# A nanobody against a bacterial plasmid stabilization protein

The starting design was a nanobody that met its target, a bacterial plasmid stabilization system protein, mainly through CDR2 and CDR3.

Target: MGERRVRWTETARRDLDAIVNSIAEDSVENALAVLERLRERAESLQVAAGRGRVVPELRGLDVLQYREVIEQPWRIVYRIEADHVLVMAVRDGRRELRSLLLERLVRS

Starting nanobody: QVQLVESGGGLVQAGGSLRLSCAASRRSSRPSDMAWFRQAPGKEREFVAKINNKDGSTTYGDSVKGRFTISRDKGKNTVYLQMDSLKPEDTAVYYCAATLLDVEGDSASLYTYWGQGTQVTVSS

Predicted structure:
């Protein structure tokens, strides 16, 4: 059971920043807590990264390399690489995400 | 929050060596990466080196490869920059930087926390 380093794309980093900044408009303390929750949830992927389900919106299009884990209400979308896990997006799970994920992960 | 304090800057003759230190405060989350950047007057901030705190992997800017070595103290959140074979072109303010996330790339915009900088001057 080897550990994989968990890395982030710049776009995923910006997703996290946007979430944190939006919450900080109301509460800096809550924003920092959410930042830590999301960071820890993603970091947990350093082991057993295969536990996340294939992103349903992409599975229906036969795109199977992207998985997700949930830190309610956010979805952390990632891909397992040979020697690391790459976090690709962090998005509010209550929003429609198919077009965004296609644009970011499939067509870019 | 991460607070960073650099030390070790100074005046040195060309061909000489200098060692910079950067300590991250104990009250902070452990940084994922720590890095050195430098800025000469009138120039943009330039990536120098980074080290990952989990596996110790290092990356160097092209202008310093083979001359500079970044290392860490495994028991502390402290990184070092050993600068050998110094040139007048290495004259700059050197900044320590840190991020909590292991983000792909070496751009300064990826780093959230910055030290105050320490001056390195290399005379000819």
């Amino acid at each position: 059971m080897g550990e994989r380093r968990v890395r982030w794309t710049e776009t995923a980093r910006r997703d996290l920043d946007a979430i944190v900044n939006s919450i900080a408009e109301d509460s800096v303390e809550n924003a920092l807590a959410v930042l830590e929750r999301l960071r820890e949830r993603a970091e947990s992927l350093q082991v057993a990264a295969g536990r996340g389900r294939v992103v349903p919106e992409l599975r229906g299009l036969d795109v199977l390399q992207y998985r997700e884990v949930i830190e309610q209400p956010w979805r952390i979308v990632y891909r397992i690489e040979a020697d690391h896990v790459l976090v690709m997006a962090v998005r509010d799970g209550r929003r429609e995400l198919r077009s965004l994920l296609l644009e970011r992960l499939v067509r870019s | 929050q991460v607070q960073l304090v650099e030390s070790g800057g100074g005046l040195v003759q060309a061909g000489g060596s200098l060692r910079l230190s950067c300590a991250a405060s104990r009250r902070s989350s452990r940084p994922s990466d720590m890095a050195w950047f430098r800025q000469a007057p009138g120039k943009e901030r330039e990536f120098v080196a980074k080290i990952n705190n989990k596996d110790g992997s290092t990356t160097y800017g092209d202008s310093v490869k083979g001359r500079f070595t970044i290392s860490r103290d495994k028991g502390k959140n402290t990184v070092y920059l050993q600068m050998d074979s110094l040139k007048p072109e290495d004259t700059a303010v050197y900044y320590c930087a840190a991020t909590l996330l292991d983000v792909e790339g070496d751009s300064a915009s990826l780093y959230t926390y910055w030290g105050q900088g320490t001056q390195v001057t290399v005379s000819s």

Numbering runs sequentially along each chain rather than by an antibody scheme, and residues are the nanobody's unless labelled as the target's. Every structure and change in binding was predicted, not measured.

CDR3 lay along a target strand, with D102 and E104 making backbone hydrogen bonds to target W8. D102 also formed salt bridges with target R5 and R7, while L101, V103, L110 and T112 reached the helix carrying target E10 and R13. In CDR2, N52, D55 and S57 gathered around target R5.

## The fringes of CDR1 and CDR3

S29F was flagged as probably binding more loosely than the start. S29 in CDR1 had only grazed target E36, and the phenylalanine mutant could not be placed reliably, so the contacts offered little explanation.

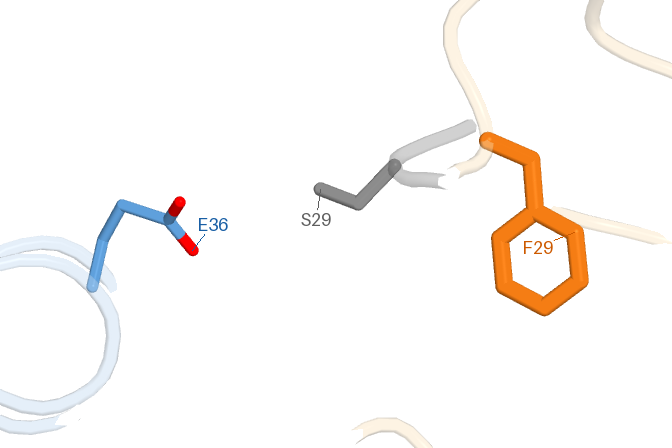
S29F overlaid on the earlier pose, with the old side chain gray, the new one orange and target E36 blue. These views use one predicted model apiece and draw its polar contacts as dashes; a bond that most other predictions lack is treated as absent in the text.

Under Y111G, the interface was predicted to become far weaker. Y111 had only brushed target R13, yet no dependable pose emerged without it. The ring may have supported CDR3 in a way that flexible glycine could not. The start remained the incumbent, the best design so far.

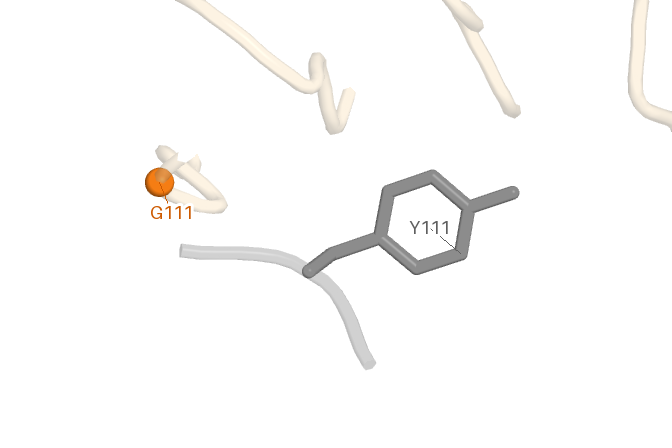
Y111G overlaid on the earlier pose, with no target residue near enough to draw.

## CDR3 along the strand and helix

With E104I+T112D in place, predicted binding rose, and this mutant became the incumbent. I104 kept glutamate's backbone bond to target W8 and its packing against target R7 and L86, now with a nonpolar side chain that plausibly suited the leucine. D112 turned a hydrogen bond with target R13 into a salt bridge. Either substitution could have supplied the gain.

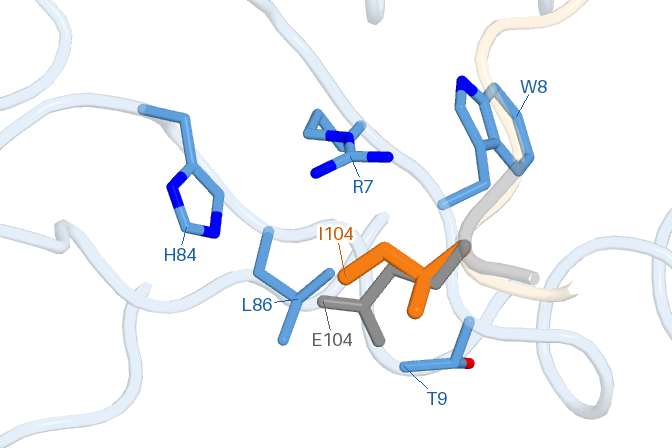
E104I among target R7, W8, T9, H84 and L86.

Versus the incumbent, V103Y+G105S+A108P+S109R was computed to bind better, and all four were carried forward. Like valine, Y103 rested against target W8 and R13, but it added a hydrogen bond to that arginine and a backbone hydrogen bond to target R7. R109 formed a salt bridge with target E10 where serine had made no lasting contact, although it also approached the positive target R14. Position 105 still only skimmed target E10, and 108 stayed clear. The new polar contacts probably helped, but none was tested alone.

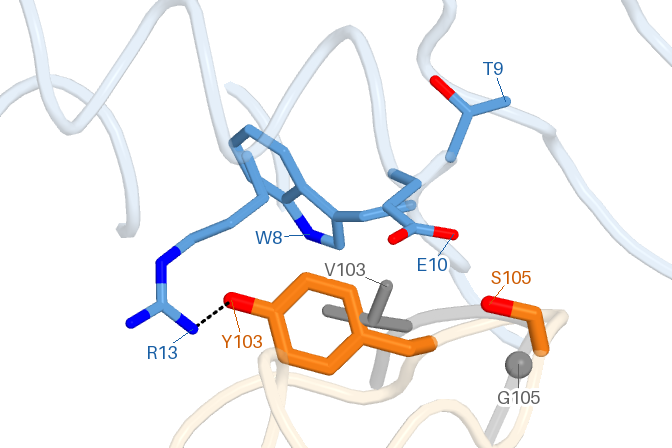
V103Y and G105S beside target W8, T9, E10 and R13.

The S57G+I104K mutant's modelled grip was far looser than the incumbent's. Glycine gave up serine's hydrogen bond to target R5. K104 kept the backbone pairing and found a salt bridge with target E81, but of isoleucine's packing partners, target R7, H84 and L86, only the last remained. The new charge pair apparently could not repay these losses.

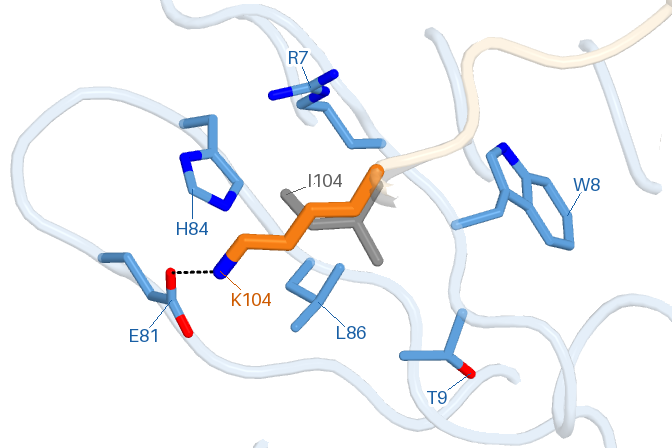
I104K among target R7, W8, E81, H84 and L86.

S57T+D102S+S105N+S107A was flagged as probably far looser than the incumbent. S102 kept its backbone bond to target W8 but lost aspartate's salt bridges to target R5 and R7. T57 scarcely reached target R5, and positions 105 and 107 lost their light touch on target E10. The D55 salt bridge and I104 backbone bond also disappeared. Removing a negative charge beside two arginines was a plausible cause, though not an isolated one.

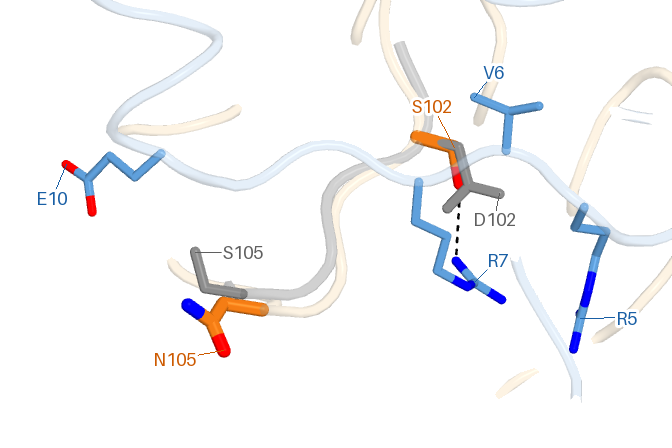
D102S and S105N with target R5, V6, R7 and E10.

Under D102A+R109K+L110W+D112Q, the interface was expected to become much weaker. The substitutions removed the acids that had paired with target R5, R7 and R13, shortened the basic partner of target E10, and put a bulky ring where leucine had fitted against the helix. Without a trustworthy pose, these effects could not be traced.

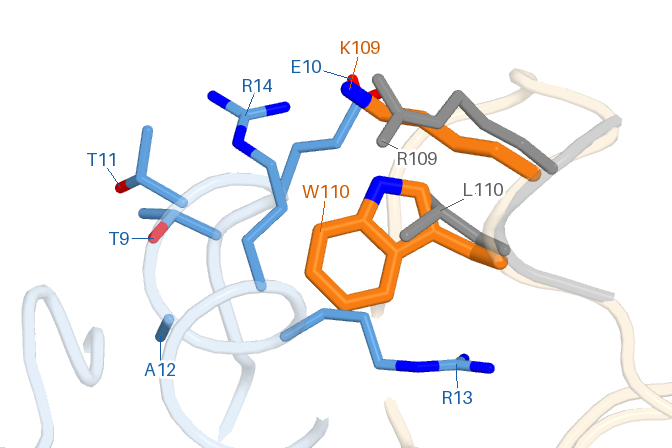
L110W and R109K overlaid on the earlier pose, near target E10, R13 and R14.

With S57T+Y103V+I104E+D112T in place, predicted binding fell sharply. Three of these substitutions restored starting residues. V103 lost tyrosine's hydrogen bonds, and T112 held target R13 by a hydrogen bond instead of a salt bridge. T57 still bonded to target R5, and E104 even gained a salt bridge with target R7 and a hydrogen bond to target H84. The result supported Y103, I104 and D112 as a group.

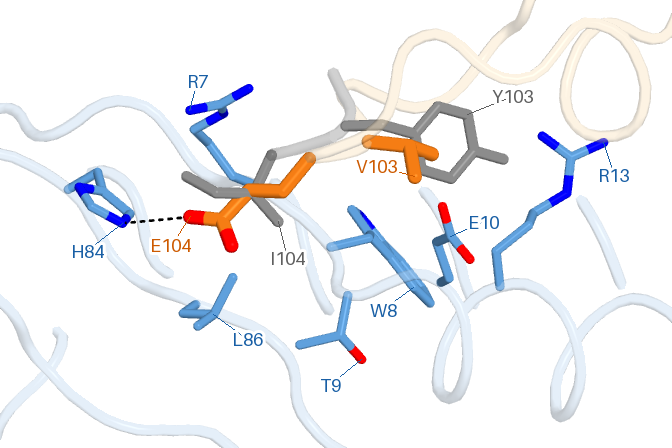
I104E and Y103V among target R7, W8, R13, H84 and L86.

Versus the incumbent, L101V was predicted to bind far worse. Leucine had nestled against target W8 and R39, whereas the valine mutant found no reliable placement. Valine is also hydrophobic, but it is shorter and branches nearer the backbone, so reach and shape seemed to matter here.

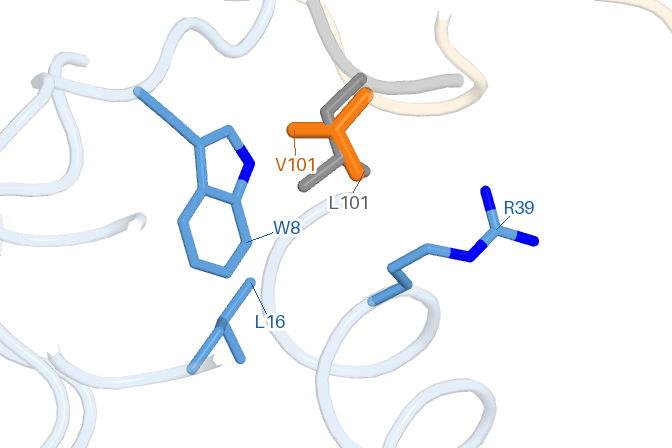
L101V with target W8, L16 and R39.

## CDR2, CDR3 and the strand's arginines

The D55F+D102I+L110F+D112S mutant's computed grip was much looser than the incumbent's, and its pose was uncertain. Three aspartates that had bridged to target R5, R7 and R13 became neutral, while the leucine beside target E10 became aromatic. Leaving the arginines without countercharges probably contributed.

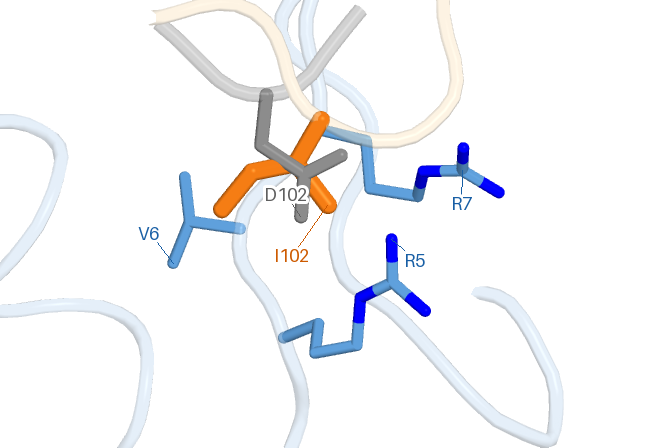
D102I overlaid on the earlier pose, beside target R5, V6 and R7.

K50D was flagged as likely to bind far more loosely than the incumbent. K50 had sat near the like-charged target R7, so reversing its charge might have seemed attractive, but no convincing pose resulted. The contacts did not explain this. Perhaps the lysine helped organize the nanobody's own acidic loops.

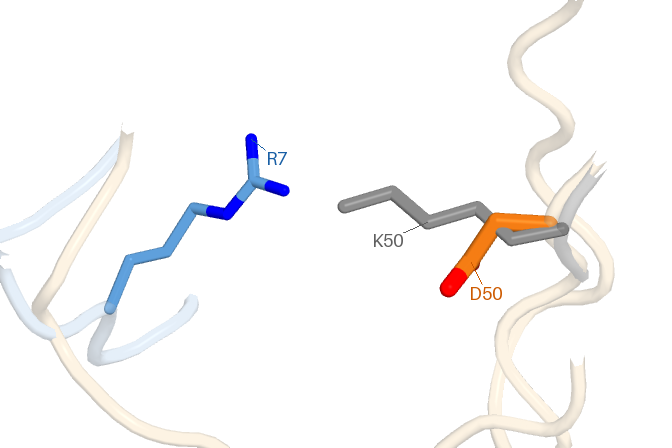
K50D overlaid on the earlier pose, beside target R7.

Under S57Q, the modelled interface became weaker. Glutamine hydrogen-bonded to target R5 just as serine had, so no lost contact accounted for the result. A longer, more flexible side chain may have paid more to hold the same bond.

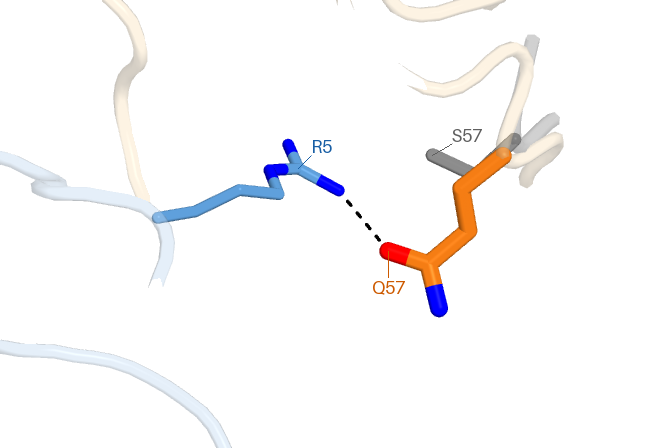
S57Q beside target R5.

With N52Y+N53L+I104V+L110A in place, predicted binding dropped steeply. The smaller V104 no longer reached target H84 or L86, and A110 lost leucine's hold on target E10 and R13. Y52 still lay against target R5, and position 53 remained out of contact. Target R5 exchanged its bonds with D55 and S57 for a salt bridge with D33. Both the thinner packing and this rearrangement may have hurt.

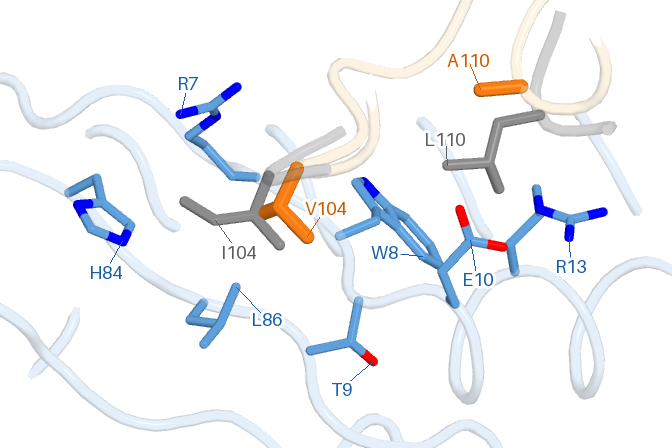
I104V and L110A among target R7, W8, E10, R13, H84 and L86.

## CDR1 and the rim of the interface

Versus the incumbent, S29F was now predicted to bind better, and it was kept. Neither serine nor phenylalanine touched the target consistently, so the contacts left the gain unexplained. The same substitution had been unfavorable in the starting design, which suggested that its effect depended on the remodelled CDR3.

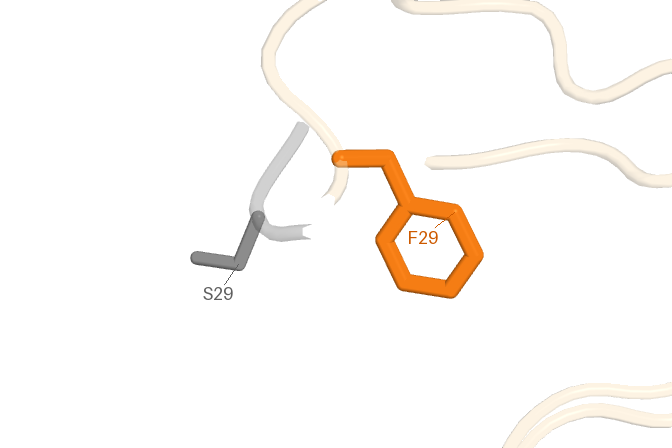
S29F, with no target residue near enough to draw.

The S28T+S107G mutant's predicted grip was far looser than the new incumbent's. Position 28 made no stable contact in either form, and glycine lost only a glancing touch on target E10. Such small changes did not account for the drop, although glycine may have made CDR3 too mobile.

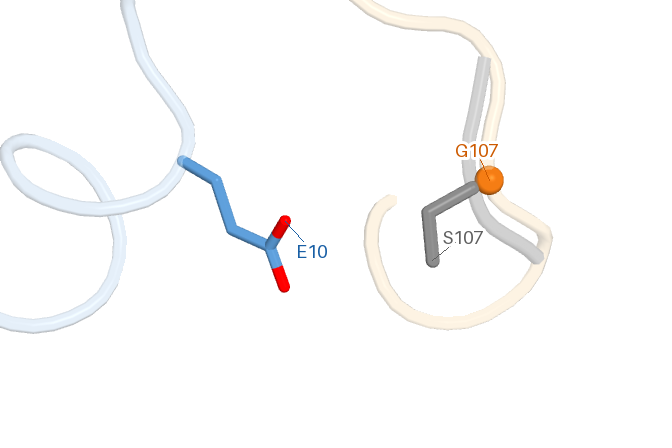
S107G near target E10.

P31L+D33S+K54G+L110Y was flagged as probably much looser than the incumbent. Positions 31 and 33 made no lasting contact before or after. G54 surrendered lysine's salt bridge with target E3 and its hydrogen bond to target Q46. Y110 lay against target E10 and hydrogen-bonded to it, but lost leucine's contacts with target R13. Either set of losses could have mattered.

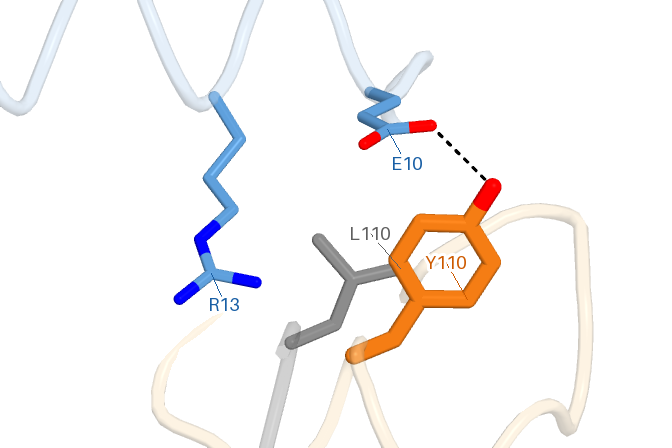
L110Y beside target E10 and R13.

## The whole interface

The best design carried S29F+V103Y+E104I+G105S+A108P+S109R+T112D. It was predicted to bind far better than the start, and its interface was modelled with confidence.

Final nanobody: QVQLVESGGGLVQAGGSLRLSCAASRRSFRPSDMAWFRQAPGKEREFVAKINNKDGSTTYGDSVKGRFTISRDKGKNTVYLQMDSLKPEDTAVYYCAATLLDYISDSPRLYDYWGQGTQVTVSS

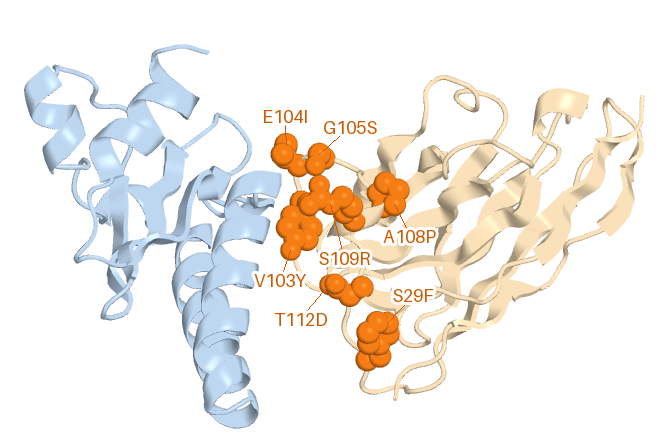
The final complex, with the target pale blue, the nanobody pale orange and the side chains that differ from the start as orange spheres.

The predictions favored a CDR3 that paired its backbone with target W8 through positions 102 and 104, together with acids facing the target's arginines: D55 for target R5, D102 for target R5 and R7, and D112 for target R13. Around these, they favored leucine at 101 and 110, nonpolar isoleucine at 104, and a tyrosine at 103 able both to pack and to hydrogen-bond. Small, polar S57 suited target R5, while basic K54 and R109 met target E3 and E10. Many of these preferences rested on grouped substitutions and were therefore tentative.

Mutants that neutralized the acids, trimmed the hydrophobic side chains, put an aromatic ring at 110 or introduced glycine into the loops all fared poorly. The predictions also favored keeping K50 and Y111, and adding F29 once CDR3 had been remodelled, although their target contacts gave little hint of their value.